Minibinder design against a Cellulomonadaceae DUF559 domain protein

The target was a DUF559 domain-containing protein from Cellulomonadaceae.

Target sequence: MPVLAPEQVWVQLAAELDVGRLVVLGDALTCRKHPISAGTLLHAAATALPPGTRGRRRLLAALAEIRPGTDSPMETRLRLLLTGAGLPDPLVNHPVHAPDGRFLALPDLSYPAQRVAVEYDGDVHRTDRRTWRRDIARRQALESHGWRVITCTADDVLRHPDRPVAWVRAALERPSRMQ

Starting minibinder: MAEGLSEEEKAAIYNLLREFIPDGSERELKRLLVRVLIYYLRVKGPEMSEEEVFEFLSRLSEEELRIMEEILSEMSGEEPRNLRRLFEKWRRRR

In silico complex, binder last:
Amino acid sequence: MPVLAPEQVWVQLAAELDVGRLVVLGDALTCRKHPISAGTLLHAAATALPPGTRGRRRLLAALAEIRPGTDSPMETRLRLLLTGAGLPDPLVNHPVHAPDGRFLALPDLSYPAQRVAVEYDGDVHRTDRRTWRRDIARRQALESHGWRVITCTADDVLRHPDRPVAWVRAALERPSRMQ
Amino acid sequence: MAEGLSEEEKAAIYNLLREFIPDGSERELKRLLVRVLIYYLRVKGPEMSEEEVFEFLSRLSEEELRIMEEILSEMSGEEPRNLRRLFEKWRRRR
Repeated sequence: MPVLAPEQVWVQLAAELDVGRLVVLGDALTCRKHPISAGTLLHAAATALPPGTRGRRRLLAALAEIRPGTDSPMETRLRLLLTGAGLPDPLVNHPVHAPDGRFLALPDLSYPAQRVAVEYDGDVHRTDRRTWRRDIARRQALESHGWRVITCTADDVLRHPDRPVAWVRAALERPSRMQ
Repeated sequence: MAEGLSEEEKAAIYNLLREFIPDGSERELKRLLVRVLIYYLRVKGPEMSEEEVFEFLSRLSEEELRIMEEILSEMSGEEPRNLRRLFEKWRRRR
């Protein structure tokens, strides 16, 4: 158990971290599973700093971009790549349903109006056949309902960020063919 | 109590930083760790005796101490000056 409040650590690290990394950490602190802080606490901690304090402006900028309910830091990084390139703000972990109301999938990021799902695949050592089959079935369920599914790896996000941007831009510029 | 952050606690903080900043270099992550350690001293230091602060500093590696000195020299204000003074006093006595 840490002796320090998580939102205060987040504030202190703003002296070193850029806005993007502050968003990643803020999303992690307010993640979907086992959050240890909240957006209101992050906001209160940042606004309690005197004006002119090093990092205060970066913290306030980060608050505008923090989205509760993420599952991993790489999802946040992927989202920031897309919005930083001028693409629309995607929904985070927003469930997708069939027209009859049946649950289809929970993509990491989505653009429901364009039926584009964007996912981060961090499993570089995919040896679990059940996970593999489940991923295929989920993709097929989305695609059978007119969704395009874009899957990004750690290499795409960390080393080749132009790839996810280009793939998503192209998908958003071509309307879904489903009627 | 003179209880500072244990080696296990420092390792846990470092691993957490690495998880959230996967593209961070080892140098960057250690600098972030030391900034957390400085913050710990700022929060707990007023409740600690001078000898307890010295014990905390003695548990740090030479690299951590070098980074701490660097960060403290970049900070302005009375509290960072007090921490720098204690750090220099400890260094002269060890």

All structures and effects on binding described here were computed rather than measured, and the predictions may be mistaken.

The first variant combined p.Leu16Tyr and p.Glu19Tyr in the binder's first helix with p.Gly24Leu in the following loop, and predicted binding was improved. Leu16 had made no stable contact, whereas the longer Tyr16 reached the target's Leu25, Leu29 and Ile36. Leu24 settled against target Arg21, which glycine had only grazed, and Tyr19, like the glutamate before it, just brushed target Pro73. Binder Phe20 lost touch with target Leu25. Covering more nonpolar surface probably helped, though no swap could be credited alone. All three were carried forward.

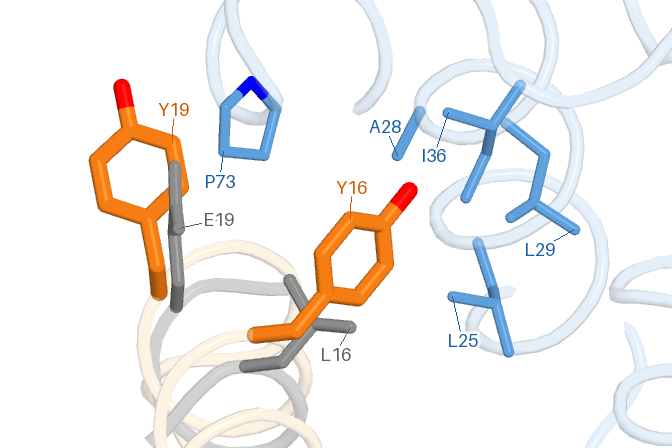
Swaps p.Leu16Tyr and p.Glu19Tyr near target Leu25, Leu29, Ile36 and Pro73, with old side chains in gray, new ones in orange and target residues in blue. Each close-up shows one of several predicted models, with close polar atoms joined by dashes; the text goes by what most predictions agree on, which may be fewer bonds.

In the second helix, p.Arg31Lys, p.Arg35Leu and p.Arg42Val together were predicted to weaken binding greatly. Binder Arg31 and Arg35 had both formed salt bridges with target Glu16, and Arg35 had also rested on target Ala15, while Arg42 had hardly reached target Gln12. The variant could not be placed reliably on the target, so its new contacts were unknown. Leucine cannot form a salt bridge, which made the loss of charge pairing at Glu16 a plausible cause.

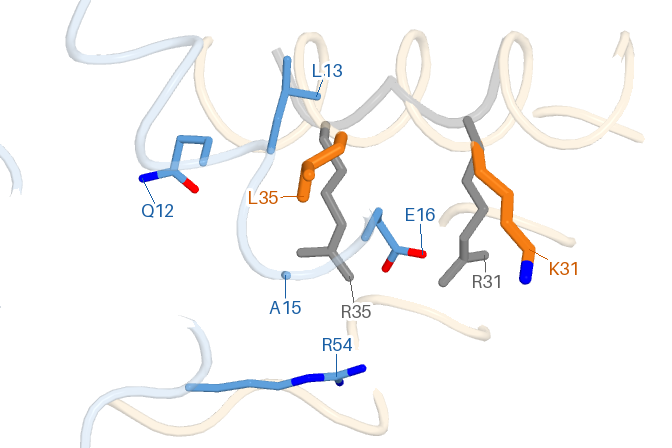
Swaps p.Arg35Leu and p.Arg31Lys with target Gln12, Ala15, Glu16 and Arg54.

A variant with p.Tyr16Leu, p.Leu24Gly and p.Leu32Ala was predicted to bind more weakly than the best design so far. The two reversions gave up the packing gained at the target's Leu25, Leu29, Ile36 and Arg21. In the second helix, Leu32 had lain against target Leu13, Glu16 and Leu17, but alanine's methyl group only skimmed Leu13 and Glu16. Each swap shortened a side chain at the interface, and new contacts from binder Tyr19 and Val43 apparently did not compensate.

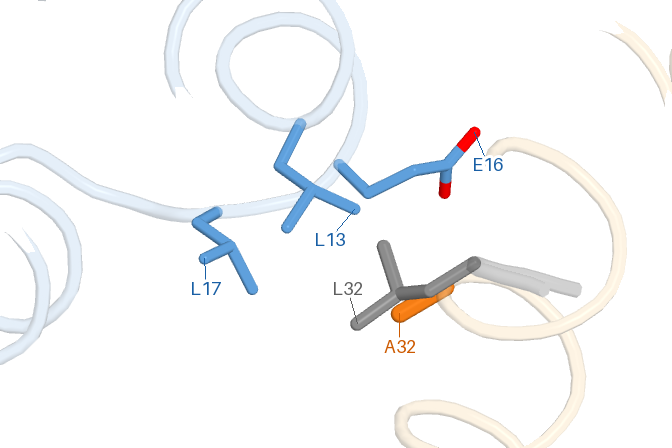
Swap p.Leu32Ala with target Leu13, Glu16 and Leu17.

Pairing p.Ile21Asn in the loop with p.Tyr39Leu in the second helix was predicted to be very harmful. Ile21 had packed against target Leu17 and Arg21, and asparagine traded this for a hydrogen bond to Arg21. Leu39 kept the tyrosine's contacts with target Leu4, Gln8 and Gln12 and added Val9. Elsewhere, binder Tyr16 left target Leu29 and Ile36, and binder Glu28 lost its salt bridge to target Arg21. A polar group may have been a poor substitute for packing at position 21, although the missing ring at 39 could also have mattered.

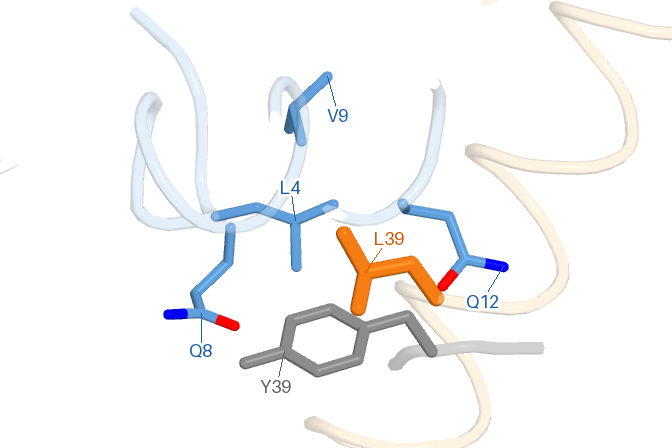
Swap p.Tyr39Leu with target Leu4, Gln8, Val9 and Gln12.

With p.Leu17Pro, p.Phe20Met and p.Tyr39Glu, predicted binding was sharply reduced. In the first helix, Leu17 had touched target Leu25, whereas proline only brushed Leu13. Met20 lay on target Leu25, Ala28 and Leu29, in place of the phenylalanine's Ala28 and Pro73. Glu39 retained target Leu4 and Gln12 but lost Gln8. Proline lacks the backbone hydrogen that a helix relies on, and glutamate put a charge beside a leucine, so either could have been costly.

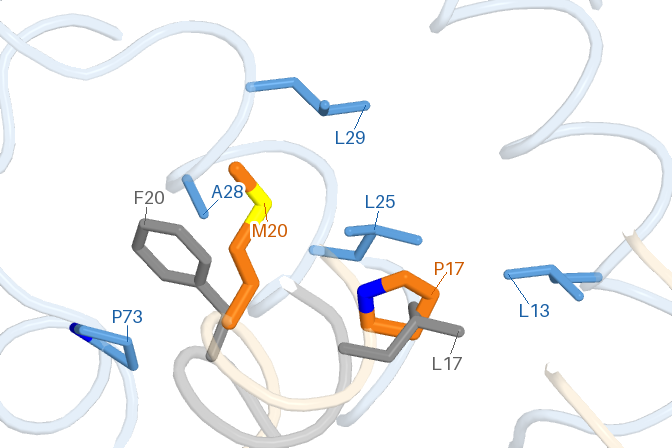
Swaps p.Phe20Met and p.Leu17Pro with target Leu13, Leu25, Ala28, Leu29 and Pro73.

The swaps p.Gly4Ser, p.Leu24Phe and p.Lys44Met were together predicted to weaken binding. Position 4, near the binder's N-terminus, had no lasting contact either way. Phe24 added target Leu17 to the leucine's contact with Arg21, and Met44, in the second helix, reached target Val3 where lysine had made no stable contact. The added packing did not explain the result, though the loss of the salt bridge between binder Glu28 and target Arg21 may have contributed.

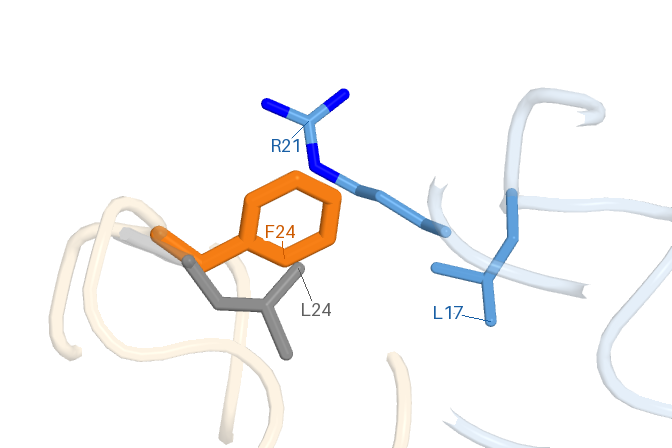
Swap p.Leu24Phe with target Leu17 and Arg21.

For p.Tyr16Phe with p.Arg35Lys, the prediction was much weaker binding. Phe16 stayed on target Leu25 and Leu29 but no longer reached Ile36. Lys35 preserved the salt bridge to target Glu16 and was no longer close to the like charge of target Arg54, but it lost the contact with Ala15. These changes looked modest for so large an effect. Arginine's broad guanidinium group, tyrosine's hydroxyl or both may have supplied something that their close relatives could not.

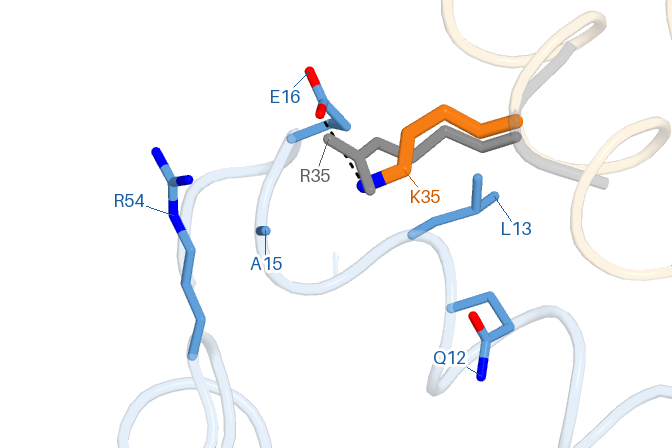
Swap p.Arg35Lys with target Gln12, Ala15, Glu16 and Arg54.

Combining p.Tyr19Glu and p.Tyr39Asn was predicted to be severely harmful, and no dependable binding pose emerged. Tyr19 had only grazed target Pro73, while Tyr39 had spread across target Leu4, Gln8 and Gln12. Since the starting design had held a pose with Glu19, the small, polar asparagine at 39 was the likelier cause.

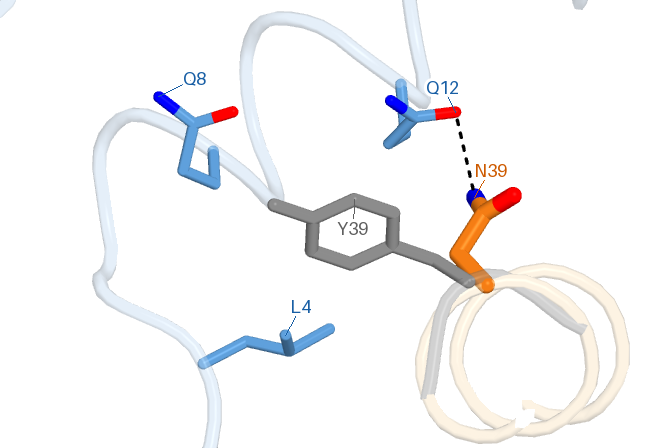
Swap p.Tyr39Asn with target Leu4, Gln8 and Gln12.

The single loop swap p.Ile21Phe was predicted to strengthen binding. The ring kept isoleucine's contacts with target Leu17 and Arg21 and extended to Val24. Around it, binder Tyr19, Phe20 and Pro22 gained packing on target Pro73, Leu25 and Leu158, respectively, while Tyr16 lost its contacts with Leu25, Leu29 and Ile36. The larger hydrophobic side chain seemed to fill the site better, even as its neighbors rearranged. This variant became the best design so far.

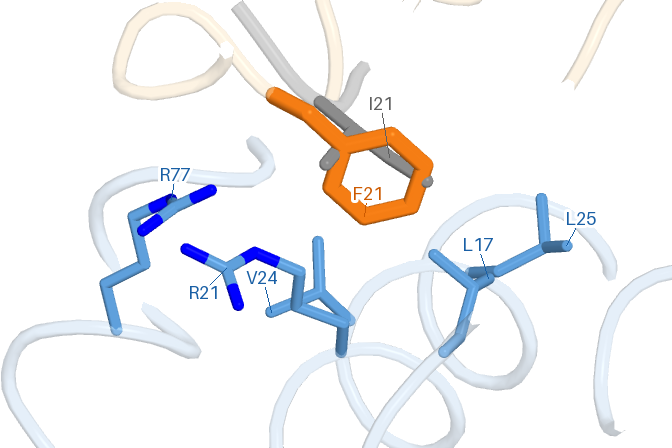
Swap p.Ile21Phe with target Leu17, Arg21, Val24, Leu25 and Arg77.

Predicted binding was reduced when p.Tyr19Phe, p.Leu24Ile and p.Leu32Ser were added. Phe19 did not hold the tyrosine's contact with target Pro73, while Ile24 lay on target Arg21 as leucine had. Ser32 made only glancing contact with target Leu13, Glu16 and Leu17, where leucine had packed. As with alanine earlier, a small side chain probably left this largely nonpolar patch underfilled, though neither was tested alone.

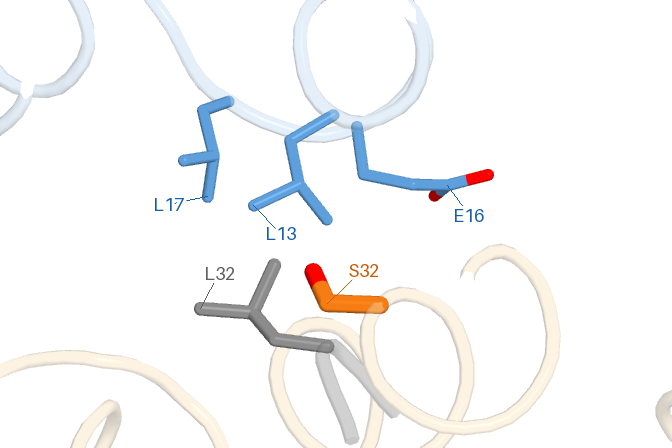
Swap p.Leu32Ser with target Leu13, Glu16 and Leu17.

On its own, p.Lys44Tyr left predicted binding essentially unchanged. Lys44 had by then come to rest on target Val3. Tyrosine instead packed against target Pro2 and Leu4 and hydrogen-bonded to the Val3 backbone, while binder Tyr40 lost its contact with Val3. The gains and losses along the target's N-terminal loop may have canceled out, and the swap was not kept.

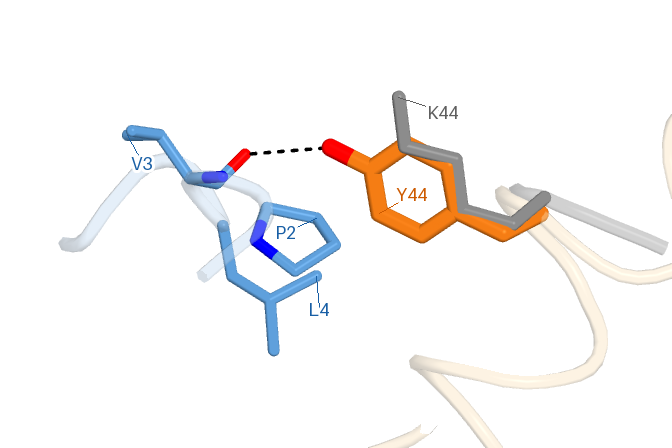
Swap p.Lys44Tyr with target Pro2, Val3 and Leu4.

The second-helix swap p.Arg42Lys was predicted to be harmless, with no clear benefit. Arginine had only brushed target Gln12, and lysine made no persistent contact, which suggested that this position contributed little. Arg42 was retained.

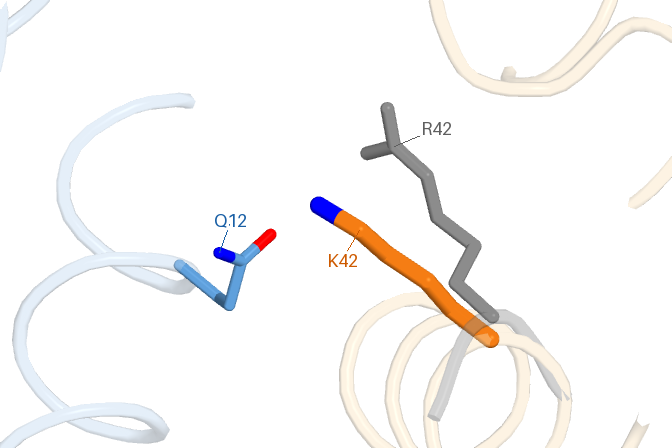
Swap p.Arg42Lys with target Gln12.

A variant carrying p.Phe21Glu and p.Leu32Asn was predicted to bind far more weakly, and its position on the target was uncertain. Phe21 had covered target Leu17, Arg21 and Val24, and Leu32 had covered Leu13, Glu16 and Leu17. Both swaps put polar groups where hydrophobic side chains had flanked Leu17. Any attraction between the new glutamate and target Arg21 was apparently not enough to make up for this.

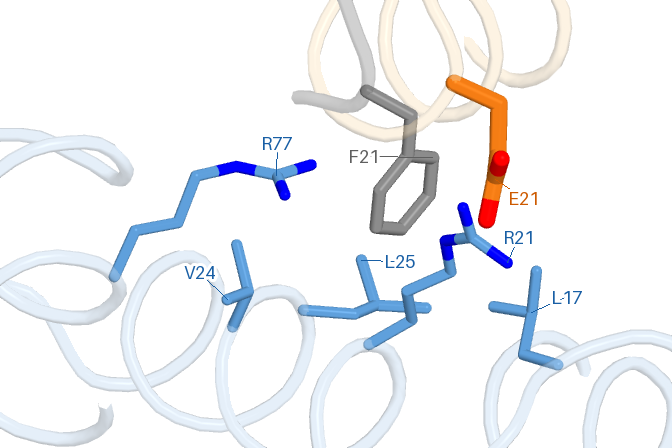
Swap p.Phe21Glu with target Leu17, Arg21, Val24, Leu25 and Arg77.

Together, p.Phe20Val and p.Pro80Ile were predicted to be helpful. Phe20 had packed on target Leu25, Ala28 and Pro73 and made a backbone hydrogen bond to Arg77, whereas the smaller valine sat on Val24, Leu25 and Ala28. Binder Tyr16 regained target Leu29 and binder Val36 met target Val9 and Leu13, although binder Leu24 left Arg21. Position 80, in the fifth helix, had no stable target contact before or after. Valine may have let the helices seat more closely, or removing the proline may have steadied the fold. Both swaps were carried forward.

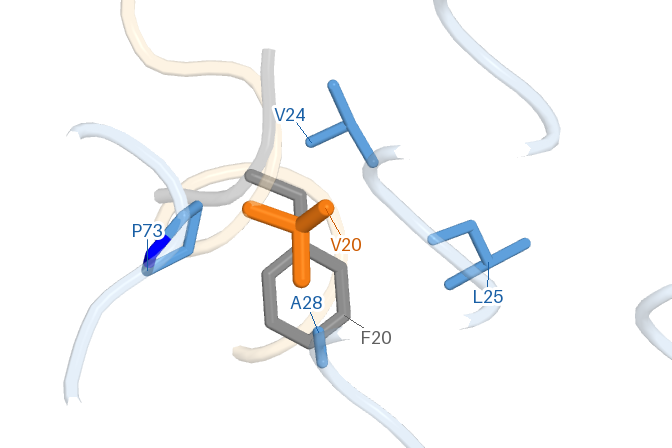
Swap p.Phe20Val with target Val24, Leu25, Ala28 and Pro73.

Introducing p.Phe21Lys alone greatly reduced predicted binding and left no trustworthy pose. It replaced the ring that had lain on target Leu17, Arg21 and Val24 with a flexible chain whose positive charge would be expected to repel Arg21. Alongside the asparagine and glutamate variants, this pointed to a need for hydrophobic bulk at position 21.

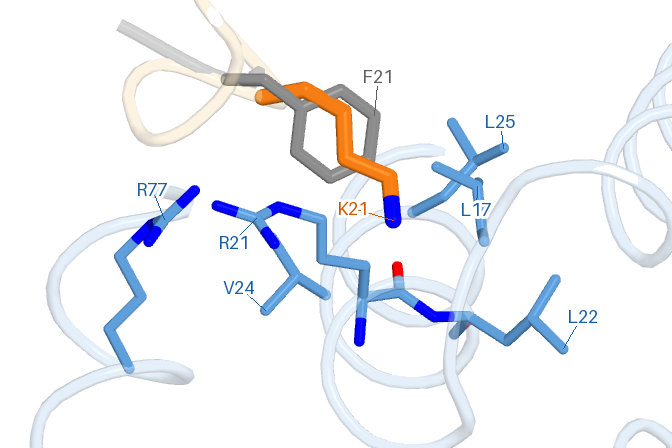
Swap p.Phe21Lys, laid onto the earlier design's pose, with target Leu17, Arg21, Val24 and Leu25.

With p.Leu17Tyr in the first helix, predicted binding was about the same. Leucine had barely reached target Leu13, whereas tyrosine packed on Leu13 and Leu25. However, binder Leu32 lost its contact with Leu13, and binder Val36 lost both Val9 and Leu13. The ring seemed to take over surface that its neighbors had already covered, and the swap was not kept.

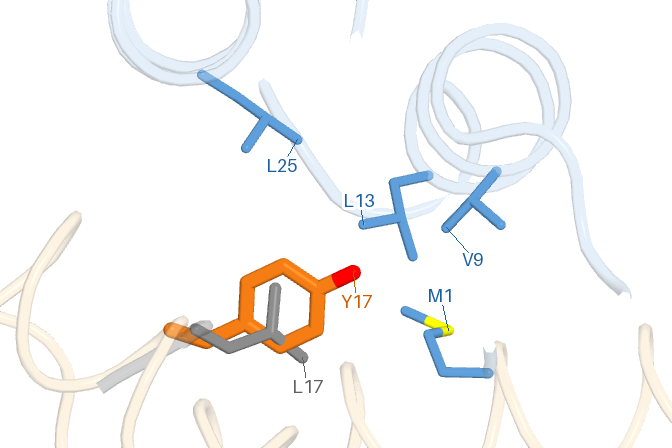
Swap p.Leu17Tyr with target Val9, Leu13 and Leu25.

The best design overall carried p.Leu16Tyr, p.Glu19Tyr, p.Phe20Val, p.Ile21Phe, p.Gly24Leu and p.Pro80Ile. It was predicted to bind much more tightly than the starting design, with a confidently modelled interface.

Final sequence: MAEGLSEEEKAAIYNYLRYVFPDLSERELKRLLVRVLIYYLRVKGPEMSEEEVFEFLSRLSEEELRIMEEILSEMSGEEIRNLRRLFEKWRRRR

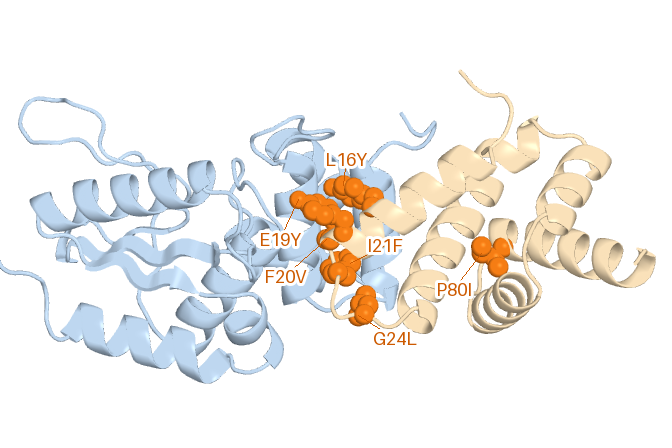
The whole final complex, with the target in pale blue, the binder in pale orange and side chains that differ from the start as orange spheres.

Overall, the predictions favored a binder that covered the target's nonpolar helical surface and paired with the charges beside it. The clearest preference was for phenylalanine at binder position 21, against target Leu17, Arg21 and Val24. Nearby, the favored design had compact Val20 on target Val24, Leu25 and Ala28, Tyr19 on Pro73, and Tyr16 on Leu29 with a hydrogen bond to the Ala28 backbone. In the second helix, Leu32 and Val36 covered target Leu13, and Tyr39 and Tyr40 lay on target Leu4. Binder Arg31 and Arg35 formed salt bridges with target Glu16, as did binder Asp23, which was never varied, with target Arg21 and Arg77.

The predictions disfavored polar or charged residues at binder position 21. On the weaker evidence of combined swaps, they also disfavored small or polar residues at 32, replacing Tyr39 or Arg35, and proline at 17. Lysine at 42 and tyrosine at 17 or 44 were tolerated without gain, so new contacts were not always worth having, particularly when neighboring residues lost theirs.